User: The target is the transcriptional regulator MntR from Azospirillum brasilense.

Target sequence: MPDADRQAANFQRVREAHQTEVAEDYVELIADLIDTTGEARAADIARRLGVAHPTVVKTIARLQRDGLVATQPYRSIFLTDAGRAMAERSRQRHAIVVGFLKTIGVSEETAHRDAEGIEHHVSEETLAAFERIIQSRAPG

Starting minibinder: SRAERLASGRRTLRRVVEFLLDEAGPDATDADFQRIARIARLFVAGVTKDAESERWPRARIRRRAQ

Predicted structure:
Amino acid sequence: MPDADRQAANFQRVREAHQTEVAEDYVELIADLIDTTGEARAADIARRLGVAHPTVVKTIARLQRDGLVATQPYRSIFLTDAGRAMAERSRQRHAIVVGFLKTIGVSEETAHRDAEGIEHHVSEETLAAFERIIQSRAPG
Amino acid sequence: SRAERLASGRRTLRRVVEFLLDEAGPDATDADFQRIARIARLFVAGVTKDAESERWPRARIRRRAQ
């Protein structure tokens, strides 16, 4: 059995990885809401993510402390430059993983589902390899 | 269901591994196999995590819908 300090550090590392995953999902969704409807509100985020409204409020507060979002009167949520960059990188990562899977014959629906499960954990080295494979097999 | 997602993920994993082994060819080096193994482990972890996530928020599903 690992000692208590090492065990606690391992759980914290897992928790921090999960929080990063959540942050990426939130900023990507906020960007989508702004792009499609003009604004992002906590109620819309809660509905689309299927999570309780108080959970969204706590997460938004954390993202604000981390410099990824800003809030305005009437509870509109905006992305900072850092939040927008994270959203764009998350969108790119998703597209690369989906593109690779489709290139090797995975259906579009399955590719999106499987990409969701792995995209937050794919290294830059692996993403680069996926991009090369996509480009080597692209029409034209 | 969890069983359906596991089965789907296993099919994807098989296609990924088969593709990468075919790309490496009969002269694949130990380094090639290590890269393939790393990618395979990534997909195994992702498939397992996705199957478990039936009990988690549906954030991942929204990306499918575009």

Expert: Every structure and every effect on binding discussed here is a computed prediction, not a measurement.

User: Evaluate the effect of arginine 15 to phenylalanine on the binder's affinity for the target.

Expert: Predicted affinity decreases. Arg15, in the binder's first helix, hydrogen-bonds to the backbone of target Gly105. A phenylalanine side chain cannot make that bond, but the mutant has no reliable modelled placement, so the cause is uncertain. The starting design remains the incumbent, the best so far.

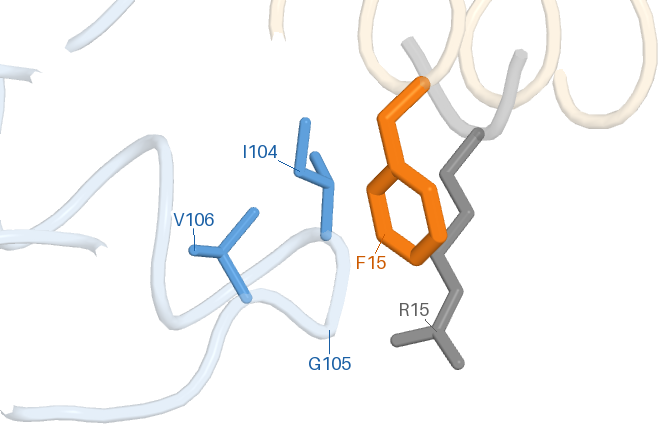
Arginine 15 to phenylalanine, with the old side chain gray, the new one orange, and target Ile104, Gly105 and Val106 blue. Each close-up shows one of several predicted models, with close polar atoms joined by dashes; the discussion ignores those that don't recur across predictions.

User: Say whether arginine 35 to glutamine raises binding.

Expert: It does, by a large predicted margin, and this mutant becomes the incumbent. Arg35, in the binder's second helix, only grazes target Glu125, while Gln35 grazes Glu125 and Ala129. A shorter, neutral side chain may fit this spot more easily, but such faint contacts don't explain so large a gain.

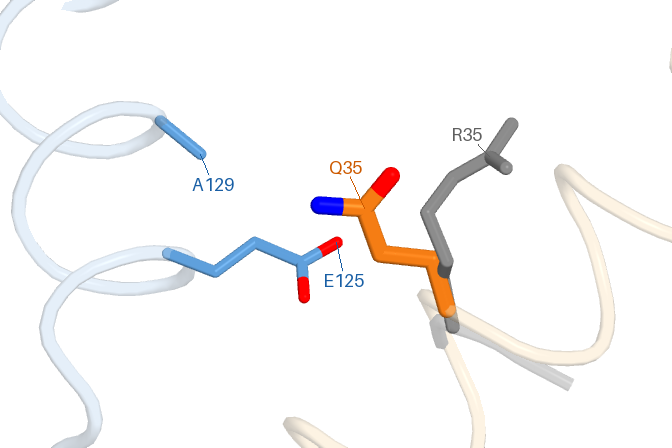
Arginine 35 to glutamine, beside target Glu125 and Ala129.

User: What's the verdict on glutamine 34 to alanine?

Expert: Neutral. Predicted binding is about unchanged, so the incumbent stays. Neither side chain at this second-helix position keeps a steady hold on the target. Elsewhere, binder Arg62 gains a salt bridge to target Glu28 and hydrogen-bonds and rests against target His94, without evident benefit.

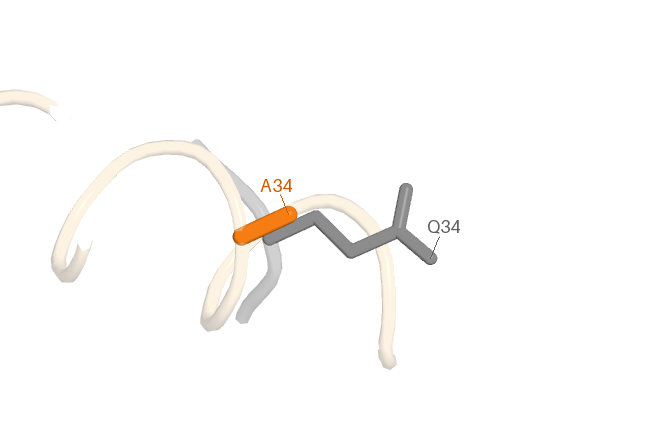
Glutamine 34 to alanine, with no target residue near enough to draw.

User: Is the arginine 62 to phenylalanine mutant going to bind the target worse?

Expert: No, about equally in the prediction, and the edit is dropped. In the incumbent's third helix, Arg62 has no steady partner, whereas Phe62 lies against target Asp32, Leu33 and Arg48. Binder Asp50 also meets target Arg113, while binder Trp56 leaves target Val22. New contacts need not add up to a better design.

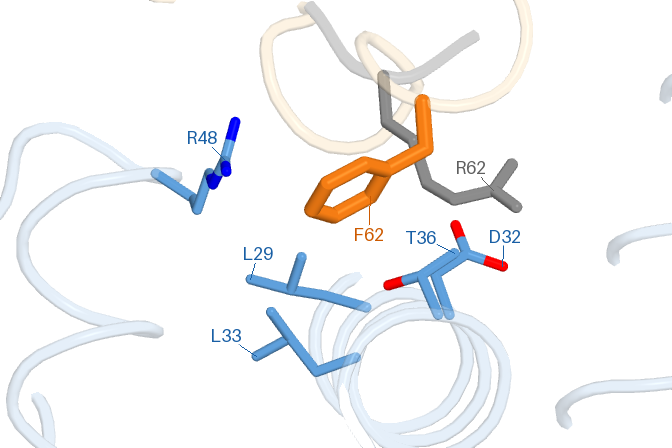
Arginine 62 to phenylalanine, near target Leu29, Asp32, Leu33, Thr36 and Arg48.

User: Is binding preserved in the arginine 15 to serine mutant?

Expert: No, predicted binding is reduced, and Arg15 stays. The arginine lies along target Ile104 and Gly105 and hydrogen-bonds to the latter's backbone. Serine only brushes Ile104, probably because it is too short to do more. Binder Phe19 and Trp56 also lose target Phe100 and Val22, respectively, though binder Ile61 gains target Leu29.

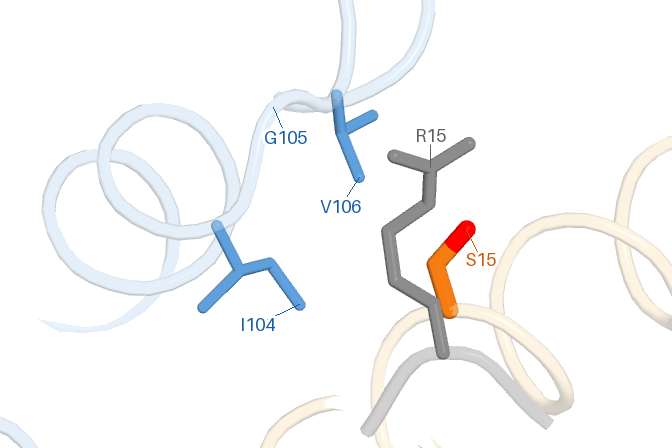
Arginine 15 to serine, beside target Ile104, Gly105 and Val106.

User: Evaluate the effect of arginine 15 to tyrosine on affinity.

Expert: Predicted affinity decreases sharply, so the incumbent stands. The mutant cannot be placed on the target with confidence, leaving no new contacts to inspect. Tyrosine can donate a hydrogen bond, but its rigid ring may be unable to follow arginine's flexible path along target Ile104 to Gly105.

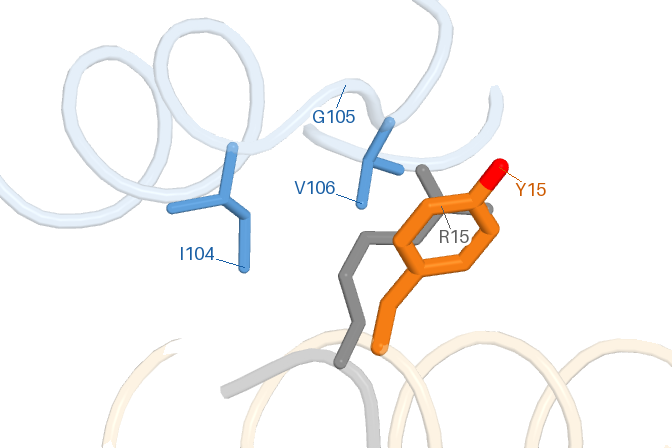
Arginine 15 to tyrosine, beside target Ile104, Gly105 and Val106.

User: Say whether phenylalanine 19 to alanine raises binding.

Expert: It does in the prediction, and the new incumbent carries Ala19 along with Gln35. Phe19, in the first helix, contacts target Phe100, Ile104, Ile133 and Arg137, and alanine keeps only Ile104. The binder shifts, however: its Asp22 and Arg62 form salt bridges with target Arg137 and Glu28, respectively, and its Glu23 settles against target Ile133. The bulky ring may have been blocking a better fit.

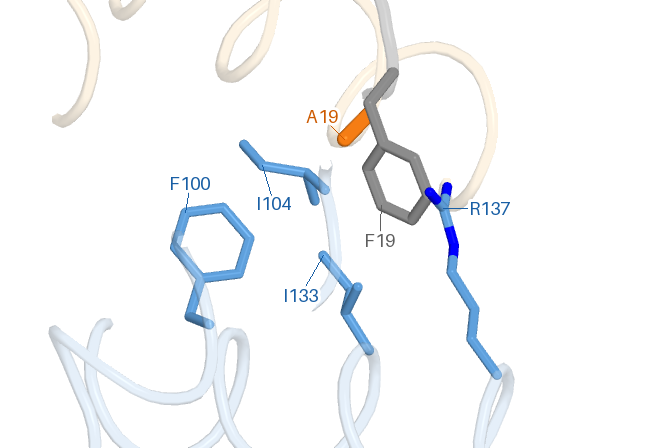
Phenylalanine 19 to alanine, among target Phe100, Ile104, Ile133 and Arg137.

User: What's the verdict on alanine 19 to methionine?

Expert: Unfavourable, with much weaker predicted binding, so Ala19 stays. Methionine keeps alanine's contact with target Ile104 and reaches Ile133 and Arg137, as phenylalanine does. Both large residues touch more and fare worse than alanine, which suggests that room here is limited.

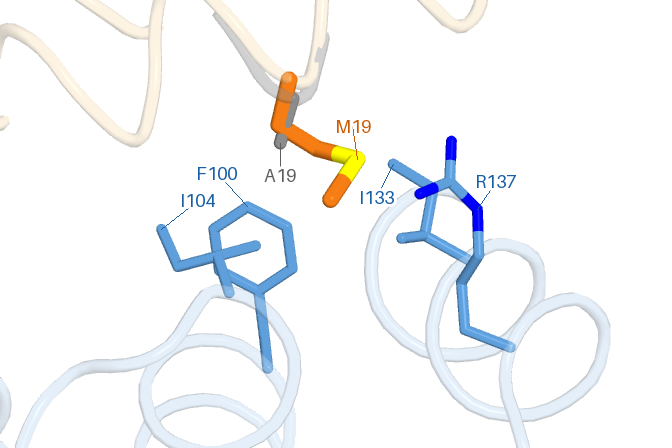
Alanine 19 to methionine, among target Phe100, Ile104, Ile133 and Arg137.

User: Is the phenylalanine 43 to leucine mutant going to bind worse?

Expert: Yes, far worse in the prediction, and the edit is discarded. Phe43, in the second helix, nestles against target Leu101 and Ile118, but leucine reaches only Ile118. Binder Arg58 and Arg62 also lose their respective salt bridges to target Asp25 and Glu28. Leucine is hydrophobic too, yet probably too small to fill this nonpolar patch.

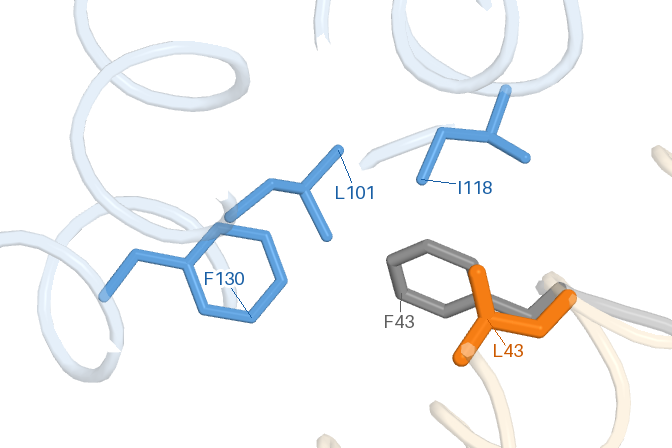
Phenylalanine 43 to leucine, facing target Leu101, Ile118 and Phe130.

User: Is binding preserved in the arginine 15 to glutamate mutant?

Expert: No, it is predicted to be greatly reduced, and the incumbent holds. Arg15 rests on target Ile104 and hydrogen-bonds to the Gly105 backbone, whereas the mutant finds no dependable placement. Glutamate is shorter, reverses the charge and cannot donate a hydrogen bond to a backbone carbonyl, any of which might matter.

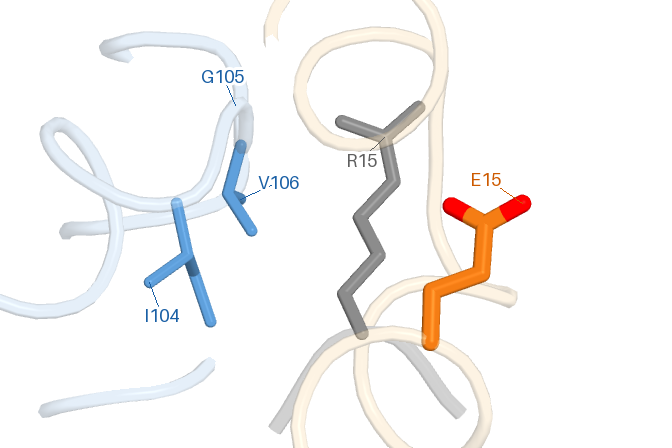
Arginine 15 to glutamate, with the mutant laid onto the earlier design's pose near target Ile104, Gly105 and Val106.

User: Evaluate the effect of arginine 58 to lysine on affinity.

Expert: There is no discernible effect on predicted affinity, so Arg58 stays. From the third helix, it forms salt bridges with target Asp25, Glu28 and Glu119. Lysine keeps the Asp25 bridge and lies against Asp25 and Glu116. Either positive residue seems acceptable at this acidic patch, and the full network appears dispensable.

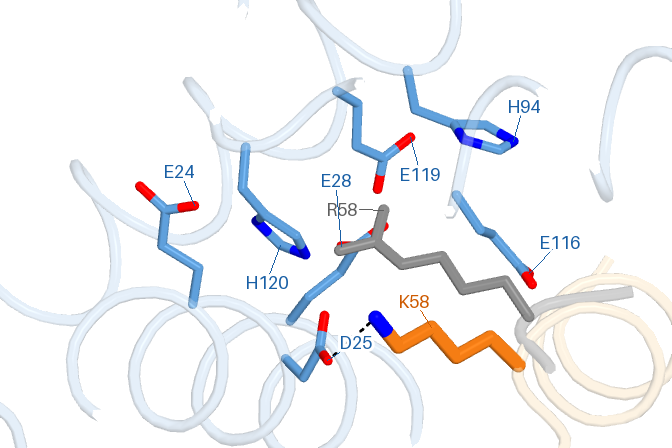
Arginine 58 to lysine, near target residues including Asp25, Glu28, Glu116 and Glu119.

User: Say whether isoleucine 61 to valine raises binding.

Expert: It doesn't; predicted binding is flat, and the incumbent is unchanged. Ile61, in the third helix, touches target Leu49, while the shorter valine has no lasting contact. Binder Arg58 also loses its bridge to target Asp25. Neither interaction seems to contribute much.

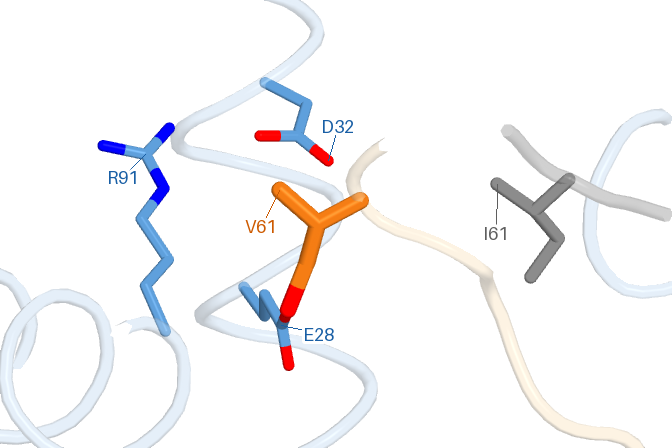
Isoleucine 61 to valine, with the old binder laid onto the new pose near target Glu28, Asp32 and Arg91.

User: What's the verdict on threonine 12 to leucine?

Expert: Unfavourable: predicted binding is far weaker, so Thr12 stays. This first-helix threonine sits against target Asp114 and hydrogen-bonds to it. Leucine only skims target Leu101, Ile104, Val106 and Asp114. It likely deprives the aspartate of a polar partner without fitting snugly among the hydrophobic neighbours.

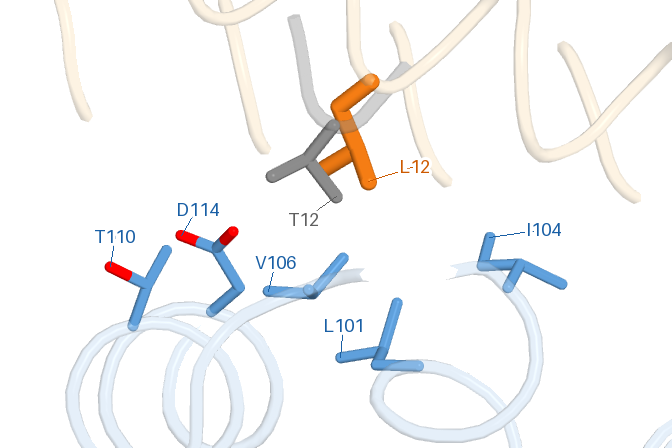
Threonine 12 to leucine, among target Leu101, Ile104, Val106, Thr110 and Asp114.

User: Is the proline 57 to methionine mutant going to bind worse?

Expert: No, better in the prediction, so Met57 joins Gln35 and Ala19 in the incumbent. Neither residue at this third-helix position steadily touches the target, but the binder shifts. Its Ala19 gains a backbone hydrogen bond with target Arg137, and its Val47 meets target Asp114. Binder Arg15 loses its hydrogen bond to target Gly105, and binder Arg38 and Arg58 lose their respective bridges to target Glu125 and Asp25. Proline restricts the backbone, so replacing it may let the binder settle differently, though the contacts don't establish why that helps.

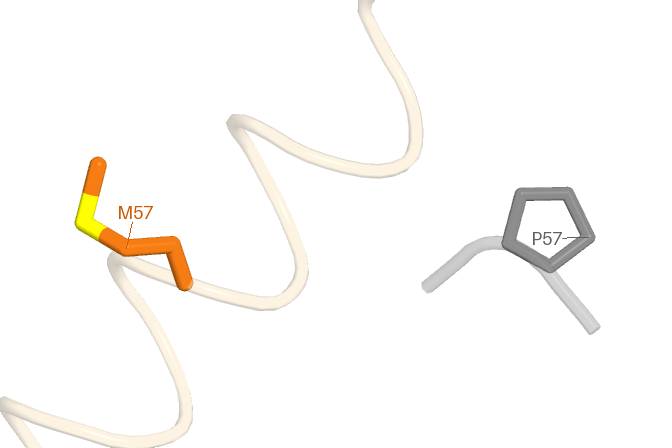
Proline 57 to methionine, with the old binder laid onto the new pose and no target residue near enough to draw.

User: Is binding preserved in the alanine 19 to valine mutant?

Expert: Yes, essentially preserved in the prediction, and the incumbent keeps Ala19. Valine still touches target Ile104 but lacks the backbone hydrogen bond with Arg137. Binder Glu23 and Arg38 gain salt bridges to target Arg137 and Glu125, respectively. Valine is apparently compact enough for this position.

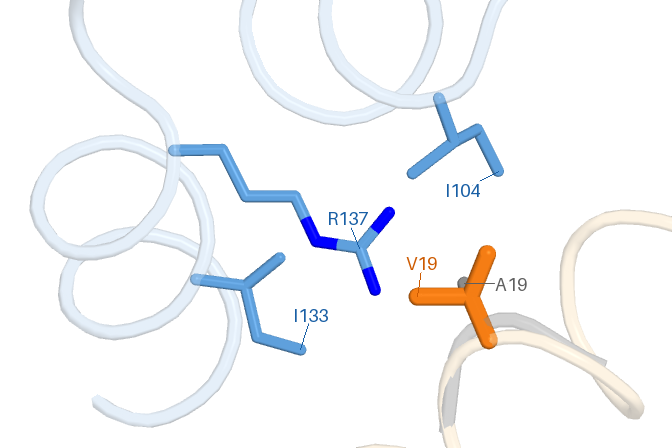
Alanine 19 to valine, beside target Ile104, Ile133 and Arg137.

User: Evaluate the effect of valine 44 to threonine on affinity.

Expert: Predicted affinity hardly changes, and the edit is not kept. The side chains are similar in shape, and neither engages the target steadily from this second-helix position. Target Arg137 trades its hydrogen bond with the backbone of binder Ala19 for a salt bridge with binder Glu23.

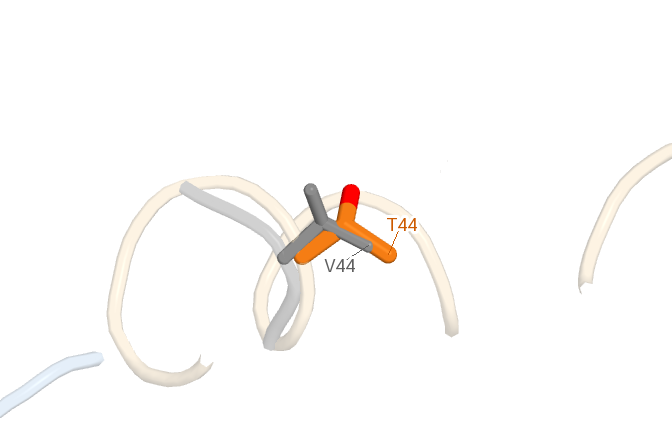
Valine 44 to threonine, with no target residue near enough to draw.

User: Say whether glutamate 23 to glutamine raises binding.

Expert: It doesn't; predicted binding is level, so Glu23 stays. Both side chains lean on target Ile133 from the first helix. Glutamine adds a hydrogen bond to target Ser136, while binder Ala19 loses its backbone bond with target Arg137. A negative charge here appears optional.

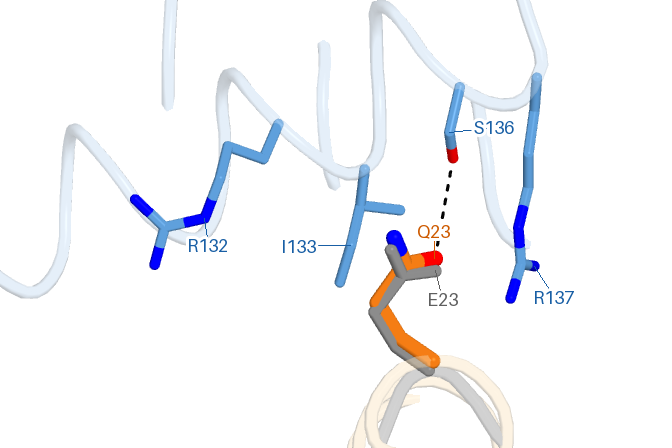
Glutamate 23 to glutamine, near target Arg132, Ile133, Ser136 and Arg137.

User: Which design is best overall?

Expert: The incumbent carrying arginine 35 to glutamine, phenylalanine 19 to alanine and proline 57 to methionine. It is predicted to bind far better than the starting design, with a confidently modelled interface.

Final sequence: SRAERLASGRRTLRRVVEALLDEAGPDATDADFQQIARIARLFVAGVTKDAESERWMRARIRRRAQ

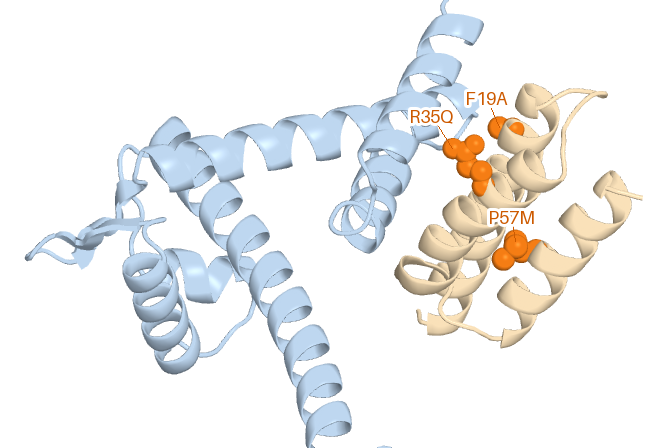
The whole final complex, with the target pale blue, the binder pale orange and the side chains that differ from the start as orange spheres.

User: What does this target want from a binder?

Expert: The predictions favour a hydrophobic centre supplied by the binder's first two helices. Phe43 covers target Leu101, Ile118 and Phe130, and leucine is a poor substitute. Around it, binder Val16 meets target Phe100 and Ile104, binder Ile39 meets Thr126 and Phe130, and binder Leu42 meets Ile118, His121 and Val122, although no mutant tests these positions.

Alongside that centre, they favour threonine over leucine at binder position 12, for hydrogen bonding to target Asp114. At 15, arginine outperforms the aromatic, small and acidic replacements tried. Its reach along target Ile104 and Gly105 may be what counts, since the final design lacks its hydrogen bond. Position 19 is best kept small, with alanine or valine rather than phenylalanine or methionine. Glutamine is preferred to arginine at 35, where it ends up hydrogen-bonded to target Glu125, and methionine to proline at 57, probably for indirect reasons.

The edits at binder positions 23, 34, 44, 58, 61 and 62 make little predicted difference. Avoid adding bulk simply to gain contacts, especially at 19, and avoid giving up the ring at 43, the hydroxyl at 12 or the arginine at 15.